Our target is GMP synthase [glutamine-hydrolyzing] subunit A.

Target sequence: MKELDLPILGICLGHQVMALAYGGKVRTGSAGGYAAVEIEIIDEDDILKGLGHKTSVWASHADEVSALPPDFIRLARSRICEIEAMKHKTKPLYGVQWHPEVSHTEKGNELFINFFEVCRGFRKA

Starting nanobody, numbered sequentially along the chain: QVQLVESGGGLVQAEGSLRLSCLVSGDVFDLNDVGWYRQAPGKQREFVARIIVGRIPRYADSVRGRFTISKDNSKKTLYLQMGSLQPEDTAVYYCRLLDDEIYWGQGTQVTVSS

This is the structural model for those sequences.
Amino acid sequence: MKELDLPILGICLGHQVMALAYGGKVRTGSAGGYAAVEIEIIDEDDILKGLGHKTSVWASHADEVSALPPDFIRLARSRICEIEAMKHKTKPLYGVQWHPEVSHTEKGNELFINFFEVCRGFRKA
Amino acid sequence: QVQLVESGGGLVQAEGSLRLSCLVSGDVFDLNDVGWYRQAPGKQREFVARIIVGRIPRYADSVRGRFTISKDNSKKTLYLQMGSLQPEDTAVYYCRLLDDEIYWGQGTQVTVSS
Repeated sequence: MKELDLPILGICLGHQVMALAYGGKVRTGSAGGYAAVEIEIIDEDDILKGLGHKTSVWASHADEVSALPPDFIRLARSRICEIEAMKHKTKPLYGVQWHPEVSHTEKGNELFINFFEVCRGFRKA
Repeated sequence: QVQLVESGGGLVQAEGSLRLSCLVSGDVFDLNDVGWYRQAPGKQREFVARIIVGRIPRYADSVRGRFTISKDNSKKTLYLQMGSLQPEDTAVYYCRLLDDEIYWGQGTQVTVSS
């Protein structure tokens, strides 16, 4: 029996809930997570296309994903958060810790456009 | 160790076609995130085409409609069918696998003459 496999983008709390649901871990982060933070983009050609190798986001969270779930790949990291973004190896499941619309008006939209492209591709597959 | 070996490059006239292959060997279960990148002389390596999450094809705008990516998991082989080739498609084409790490092949030269 197969479950319906739909694209999901988890943002901030959704990123953390996804990590927990798939066997990862979440911990309370430091109080210093409320500032502009430079994140390093590891995979520049999927959901994070158009953000460049490094980008600045507003970090505004108390908790963080501290262990990547099995069968997930890290997509981004920062000095304060090792798992800023992740995706599942075989399912269209993506998570990002920051809020795309808060950090960059135009670049925030690019993440959502990229996710919609994943959704379009999934429907045709 | 995981190794990627590209083949199928060569010299082709404009508007011609070419098919690239990339054989993946080593400790790899399936080809879940595999793609083609290219680098022209004096330029940075750029994205061409990619399969993500095991099945979803993605293409750079410059090749959409002309190139088709596909794979055969049983043969651990990734393909790129290139049609309507133009001189600006001239580059070294690299196979890439994203698994626990990013793996690159050594590249195969494609030269499109006018």

Every structure and binding effect here was computed, and none was measured.

## Round 1: N32L+V53I+I56L

We begin with N32L+V53I+I56L, and the predicted verdict was detrimental. In the parent sequence, our best design so far, binder N32 and V53 rested against target T90, V53 also reached K91, and I56 lay on target G121 and F122. The variant could not be placed reliably, so its contacts offered no explanation.

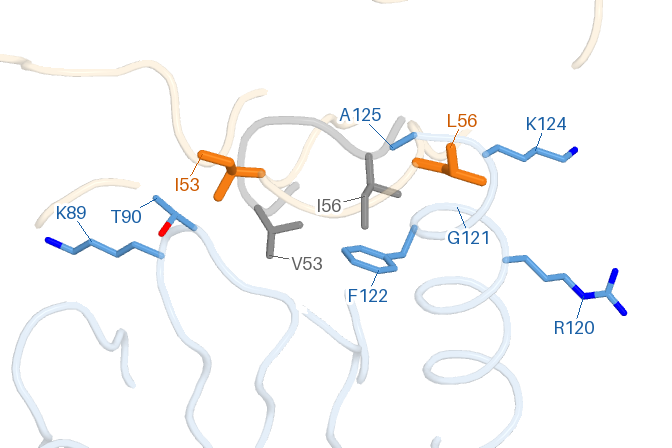
V53I and I56L overlaid on the parent pose near target T90, G121 and F122, with old side chains gray, new ones orange and target residues blue. Each close-up shows one of several predicted models, with close polar atoms joined by dashes; the text follows the consensus of the predictions, so the two can differ.

## Round 2: I102M

With I102M, binding was predicted to be poorer. In the binder's CDR3, I102 had only grazed target I42. Methionine is unbranched and more flexible, but without a dependable model of the complex, the reason for the loss stayed open.

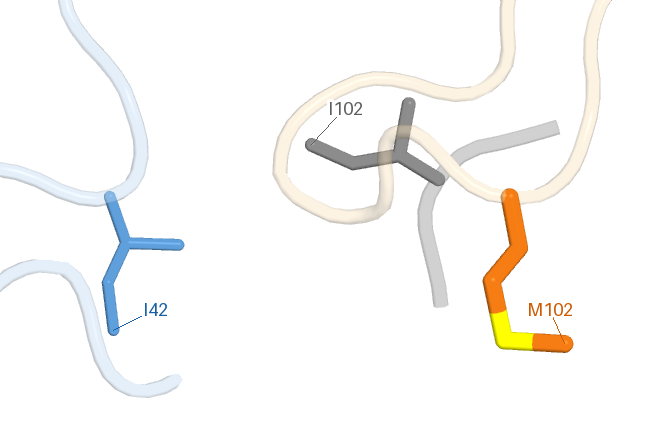
I102M overlaid on the parent pose beside target I42.

## Round 3: N32Y+I52Y+V53W

For N32Y+I52Y+V53W, predicted binding was higher, and all three changes were carried forward. Where the CDR2 valine had touched target T90 and K91, W53 spread across K89 through P92, reached Y94 and V118, and hydrogen-bonded to the K91 backbone. Binder Y32 added target K89 to its T90 contact, while Y52 stayed on target D46.

A broad indole ring suits proline, tyrosine and the hydrocarbon stems of lysines, although this round could not separate its contribution from the others.

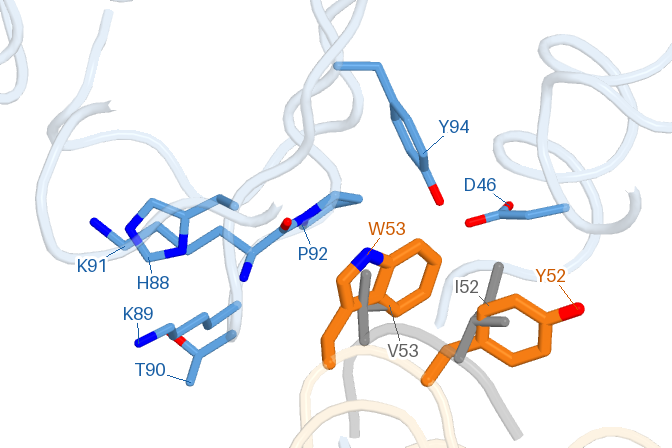
V53W and I52Y with target D46, K89, T90, K91, P92 and Y94.

## Round 4: L98N

L98N yielded a binder expected to grip less firmly than the parent sequence. The CDR3 leucine had leaned on target D43 and I73, whereas asparagine scarcely reached them. A polar amide was probably a poor substitute for a nonpolar side chain beside that isoleucine.

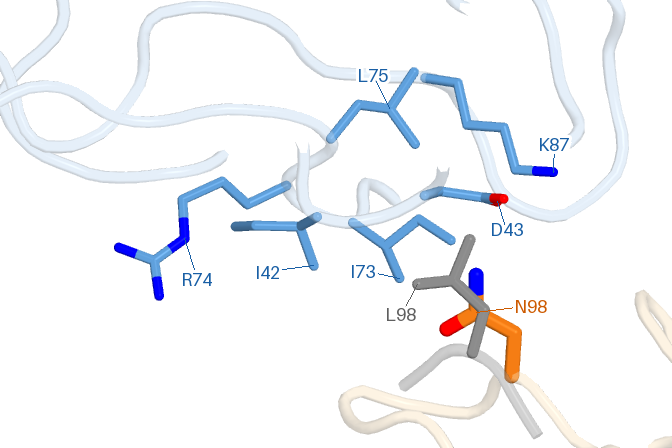
L98N with target D43, I73 and K87.

## Round 5: D100Y+E101D

Computed against the parent sequence, D100Y+E101D came out positive for binding, and both changes were kept. Binder D100 had only brushed target I73 and R74. Y100 settled against L68 and R74, hydrogen-bonding to that arginine through both backbone and side chain. Binder D101 kept the salt bridge to target R74 but gave up R77, and binder D99 gained a backbone hydrogen bond with R74.

Together, the changes seemed to organize CDR3 around one arginine, offering it both a ring and a negative charge.

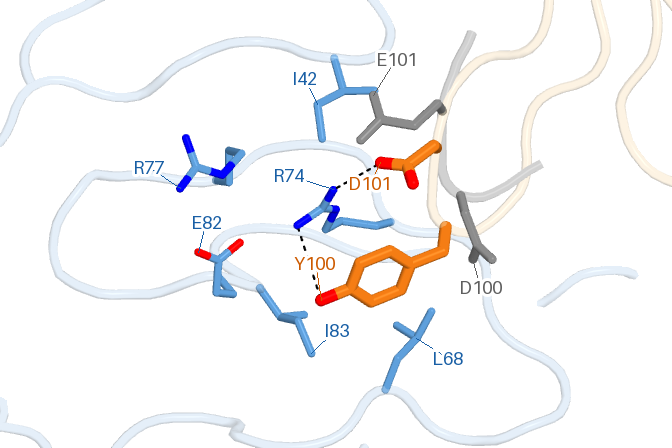
D100Y+E101D with target L68, R74, R77 and I83.

## Round 6: G54E+I102S

Carrying G54E+I102S, the binder was predicted to attach far less firmly. Its G54 had made only glancing contact with target K89, while I102 now sat against target I42. No trustworthy arrangement emerged for the variant, and this round alone could not assign the loss to either change.

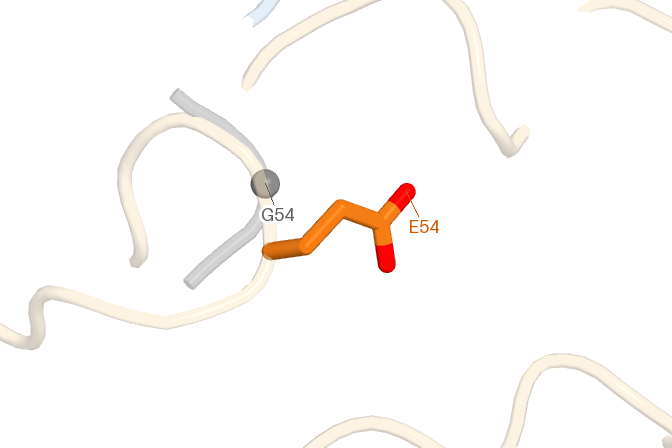
G54E overlaid on the parent pose, with no target residue close enough to draw.

## Round 7: R55G

For R55G, the computed verdict was strongly detrimental. In CDR2, R55 had lain against F122 on a target helix, a natural pairing of a long, cationic side chain with an aromatic ring. Glycine removed that side chain and may also have loosened the loop, but the variant's placement was too uncertain to tell.

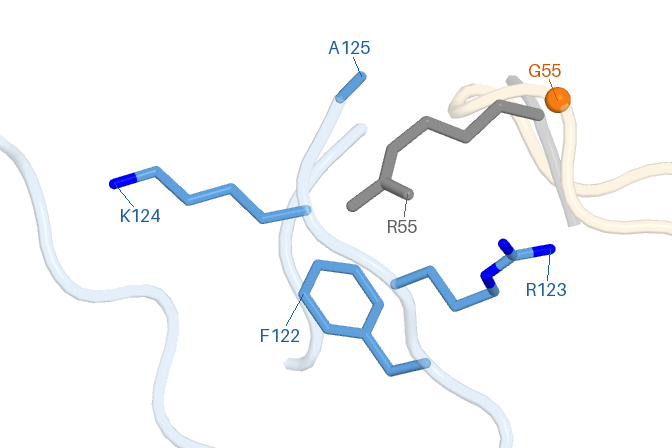
R55G overlaid on the parent pose near target F122 through A125.

## Round 8: R58F+L98F+Y100H

Once R58F+L98F+Y100H was made, binding was expected to be poorer. Binder position 58 remained marginal beside target E117, and F98 kept target D43 but lost I73. H100 touched target L68 and I73 without the tyrosine's hydrogen bonds to R74, and binder D99 lost its bond there too. Unravelling that network was a plausible cause, though no change was isolated.

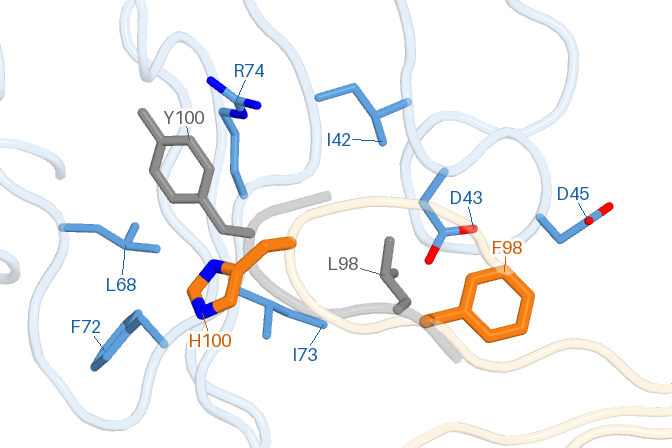
Y100H and L98F with target D43, L68, I73 and R74.

## Round 9: I102S

For I102S alone, predicted binding was much higher, and this became the parent sequence. The small, polar serine hardly reached target I42, where isoleucine had packed. Elsewhere, binder D33, F47 and W53 gained contacts with target I73, D45 and K87, respectively. Binder D33 also escaped the like charge of target D43, although R96 lost its salt bridge to D43 and L98 lost its contact with I73.

The local contact did not explain the gain; perhaps a smaller residue let the interface resettle. Think back to round 6: its loss now pointed to G54E, possibly because CDR2 needed glycine's backbone freedom there.

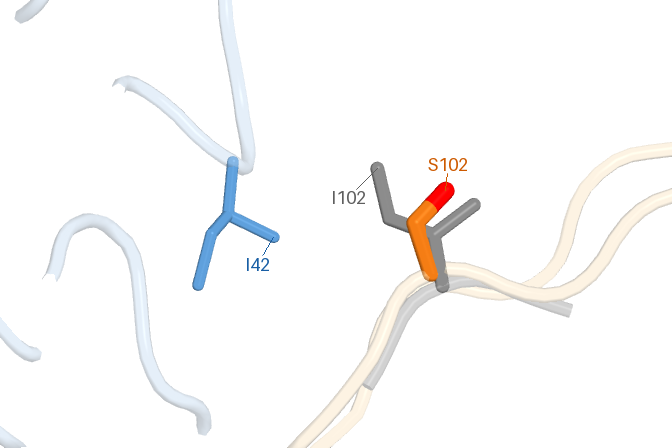
I102S beside target I42.

## Round 10: W53Y+R58Y

W53Y+R58Y gave a binder modelled to hold on far less firmly. By now W53 lay among target K87, K89 through P92, Y94, V118 and F122, while binder R58 hydrogen-bonded to the backbone of target E117 and V118. Tyrosines might have matched neither the indole's breadth nor the arginine's reach, but there was no reliable complex in which to check.

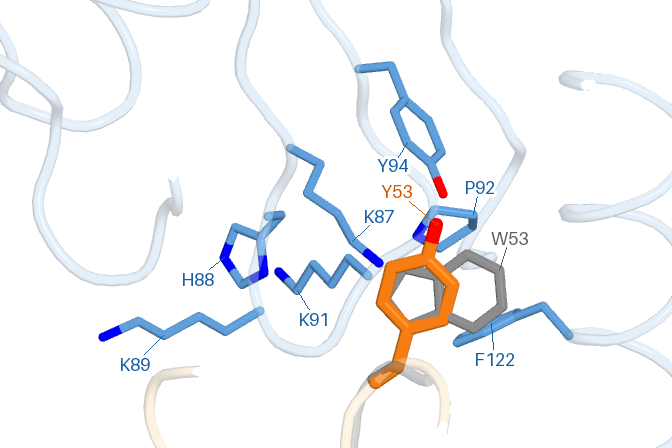
W53Y overlaid on the parent pose near target K87, K91, P92, Y94 and F122.

## Round 11: W53N+Y100L

Set against the parent sequence, W53N+Y100L was computed to be strongly negative for binding. The variant found no convincing position on the target. Asparagine presumably covered much less of the patch around target P92, and leucine had no hydroxyl to replace the tyrosine's side-chain bond to target R74.

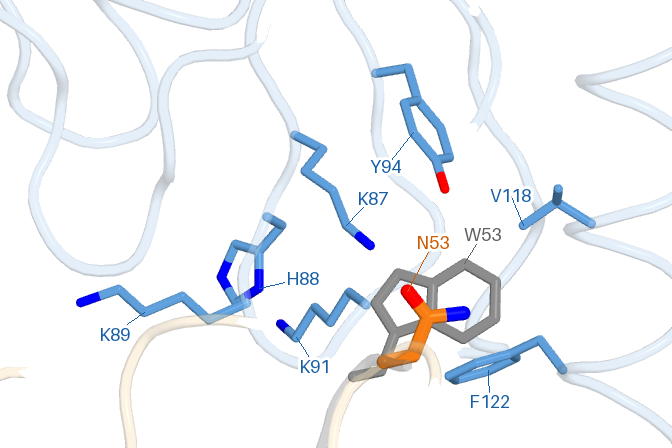
W53N overlaid on the parent pose near target K91, Y94, V118 and F122.

## Round 12: Y52P+D99P

With Y52P+D99P, the binder was expected to attach much more weakly. Y52 had hydrogen-bonded to the target's D45 backbone, while D99 had paired with the target's R74 backbone and formed a salt bridge to K89. Proline lacks an amide hydrogen and constrains a loop, so either change could have disrupted these contacts. The bound geometry remained unresolved.

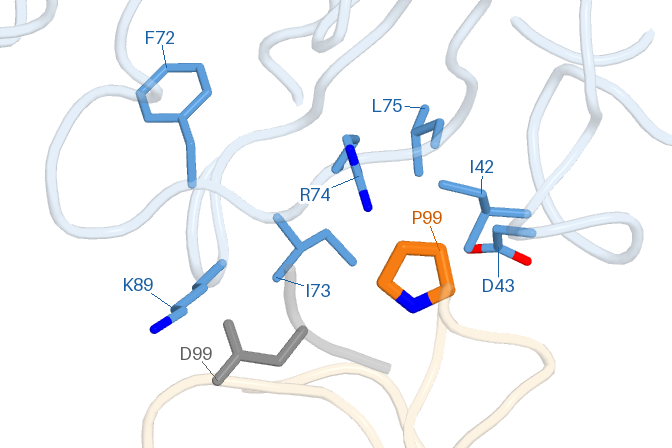
D99P overlaid on the parent pose near target I73, R74 and K89.

## Round 13: F29D+Y32N+Y52F

The prediction for F29D+Y32N+Y52F was sharply detrimental. Binder position 29 had no lasting target contact before or after. N32 kept target K89 but lost T90, and F52 stayed on target D46 but lost the hydrogen bond to the D45 backbone. Both losses fit the trimming of a tyrosine, to an amide or a bare ring, though F29D might also have disturbed CDR1 from within.

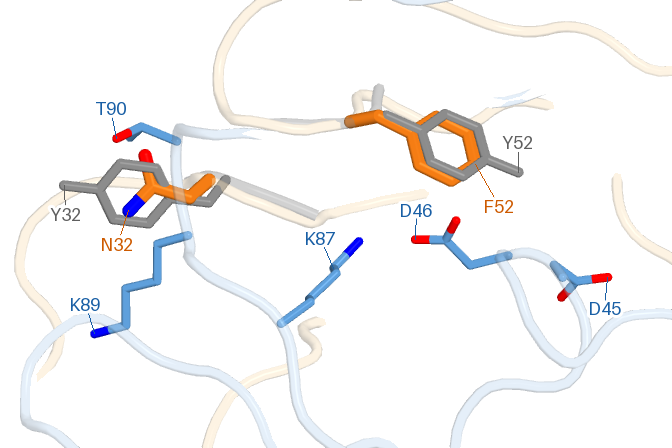
Y52F and Y32N with target D45, D46, K89 and T90.

## Round 14: Y32L+W53Y

When Y32L+W53Y was introduced, modelled binding was far poorer. Both original rings had rested on target K89 and T90, and the variant's binding mode was uncertain. With this second setback involving W53Y, we might suspect that a smaller aromatic was insufficient, but each time it had company.

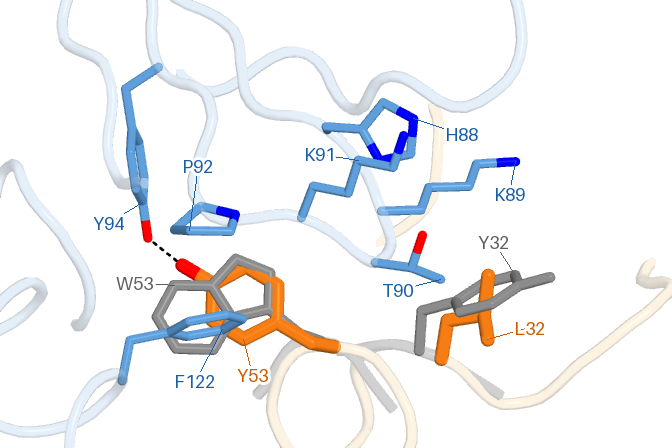
W53Y and Y32L with target K89, T90, K91, P92 and Y94.

## Round 15: R55G

For R55G, now in the parent sequence containing S102, predicted binding was much lower. Again the arginine had rested on target F122, and again the variant could not be positioned with confidence. Seeing this in two backgrounds suggested that R55 mattered more than its modest contact implied.

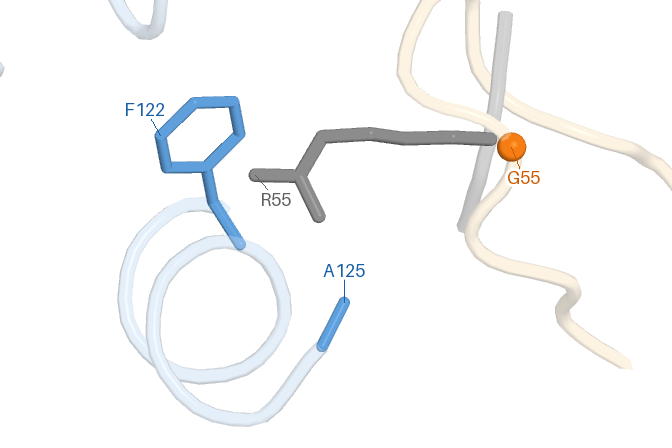
R55G overlaid on the parent pose near target F122 and A125.

## Round 16: W53L+Y100D

W53L+Y100D produced a binder with a far weaker predicted grip, and no dependable bound structure. Leucine offered less surface than tryptophan and no side-chain donor for the target's K91 backbone. Aspartate could in principle attract target R74, but it sacrificed the ring that had covered L68, R74 and I83. Either loss could have contributed.

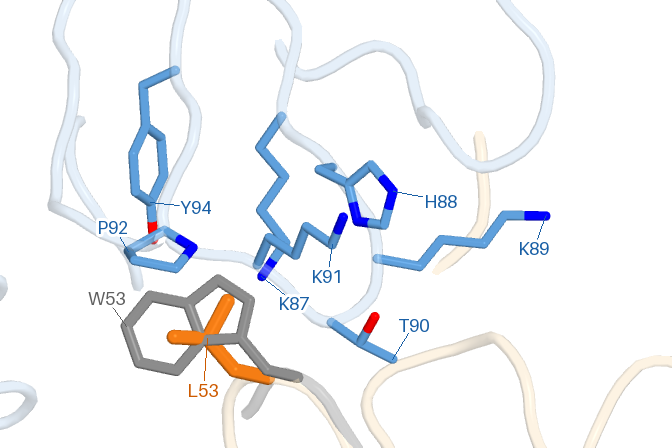
W53L with target K87, K91, P92 and Y94.

## Round 17: Y52R

Compared with the parent sequence, Y52R was computed to be negative for binding. The arginine formed a salt bridge with target D46, replacing the tyrosine's packing there and its bond to the D45 backbone. Notice, though, that binder R50 lost its own bridge to D46, and binder D33 and R58 came near like charges on target D43 and K49. The new charge apparently displaced an existing partner.

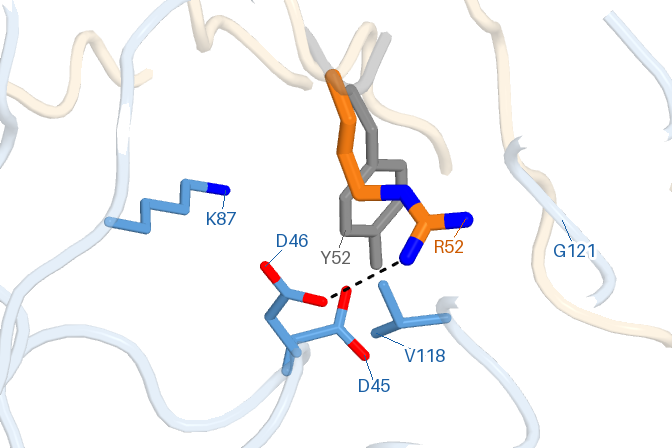
Y52R with target D45, D46 and K87.

## Round 18: Y32E+Y52V+R96S

Bearing Y32E+Y52V+R96S, the binder was predicted to attach far less firmly. Its R96 had formed salt bridges with target E44 and D45 and a hydrogen bond to the I42 backbone. Serine lacked that charge and reach, and both tyrosine rings were gone too. With no credible placement, the causes could not be separated.

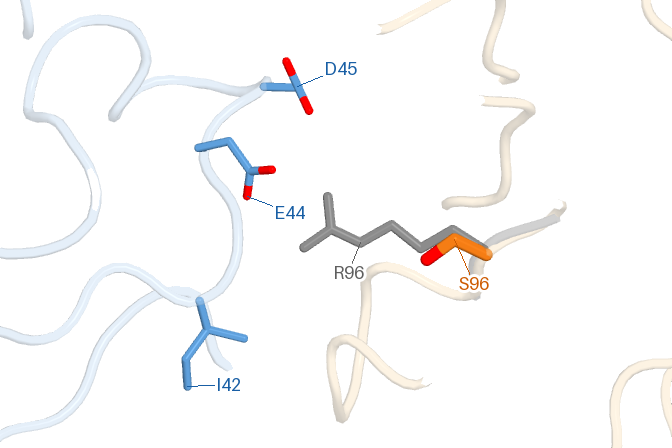
R96S overlaid on the parent pose near target I42, E44 and D45.

## What the predictions favored

The best design came from round 9 and carried N32Y+I52Y+V53W+D100Y+E101D+I102S. It was predicted to bind far better than the start, with a confidently modelled interface.

Final sequence: QVQLVESGGGLVQAEGSLRLSCLVSGDVFDLYDVGWYRQAPGKQREFVARIYWGRIPRYADSVRGRFTISKDNSKKTLYLQMGSLQPEDTAVYYCRLLDYDSYWGQGTQVTVSS

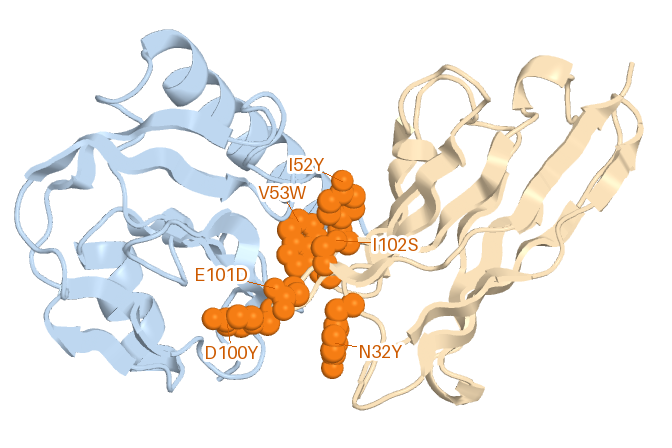
The whole final complex, with the target pale blue, the binder pale orange and side chains differing from the start as orange spheres.

So what did this target want? The predictions favored designs with large aromatics that could also hydrogen-bond: W53 between the target's K87 to Y94 stretch and its V118 and F122, Y100 against target L68, R74 and I83, and Y52 at target D45 and D46. Binder Y32 covered target K89 and T90. Of these rings, only Y52 was tested alone.

Around them, the favored design matched charges. Binder R50 and R96 faced the acidic target stretch from D43 to D46, while binder D33, D99 and D101 met target K87, K89 and R74, respectively. Framework Y37 and F47 rested on target D45. The predictions also preferred arginine at binder position 55, leucine at 98, glycine at 54 and a small serine at 102.

They argued against shrinking the aromatics, putting prolines at 52 and 99 together, or trading Y52 for a positive charge where the target's acid already had a partner.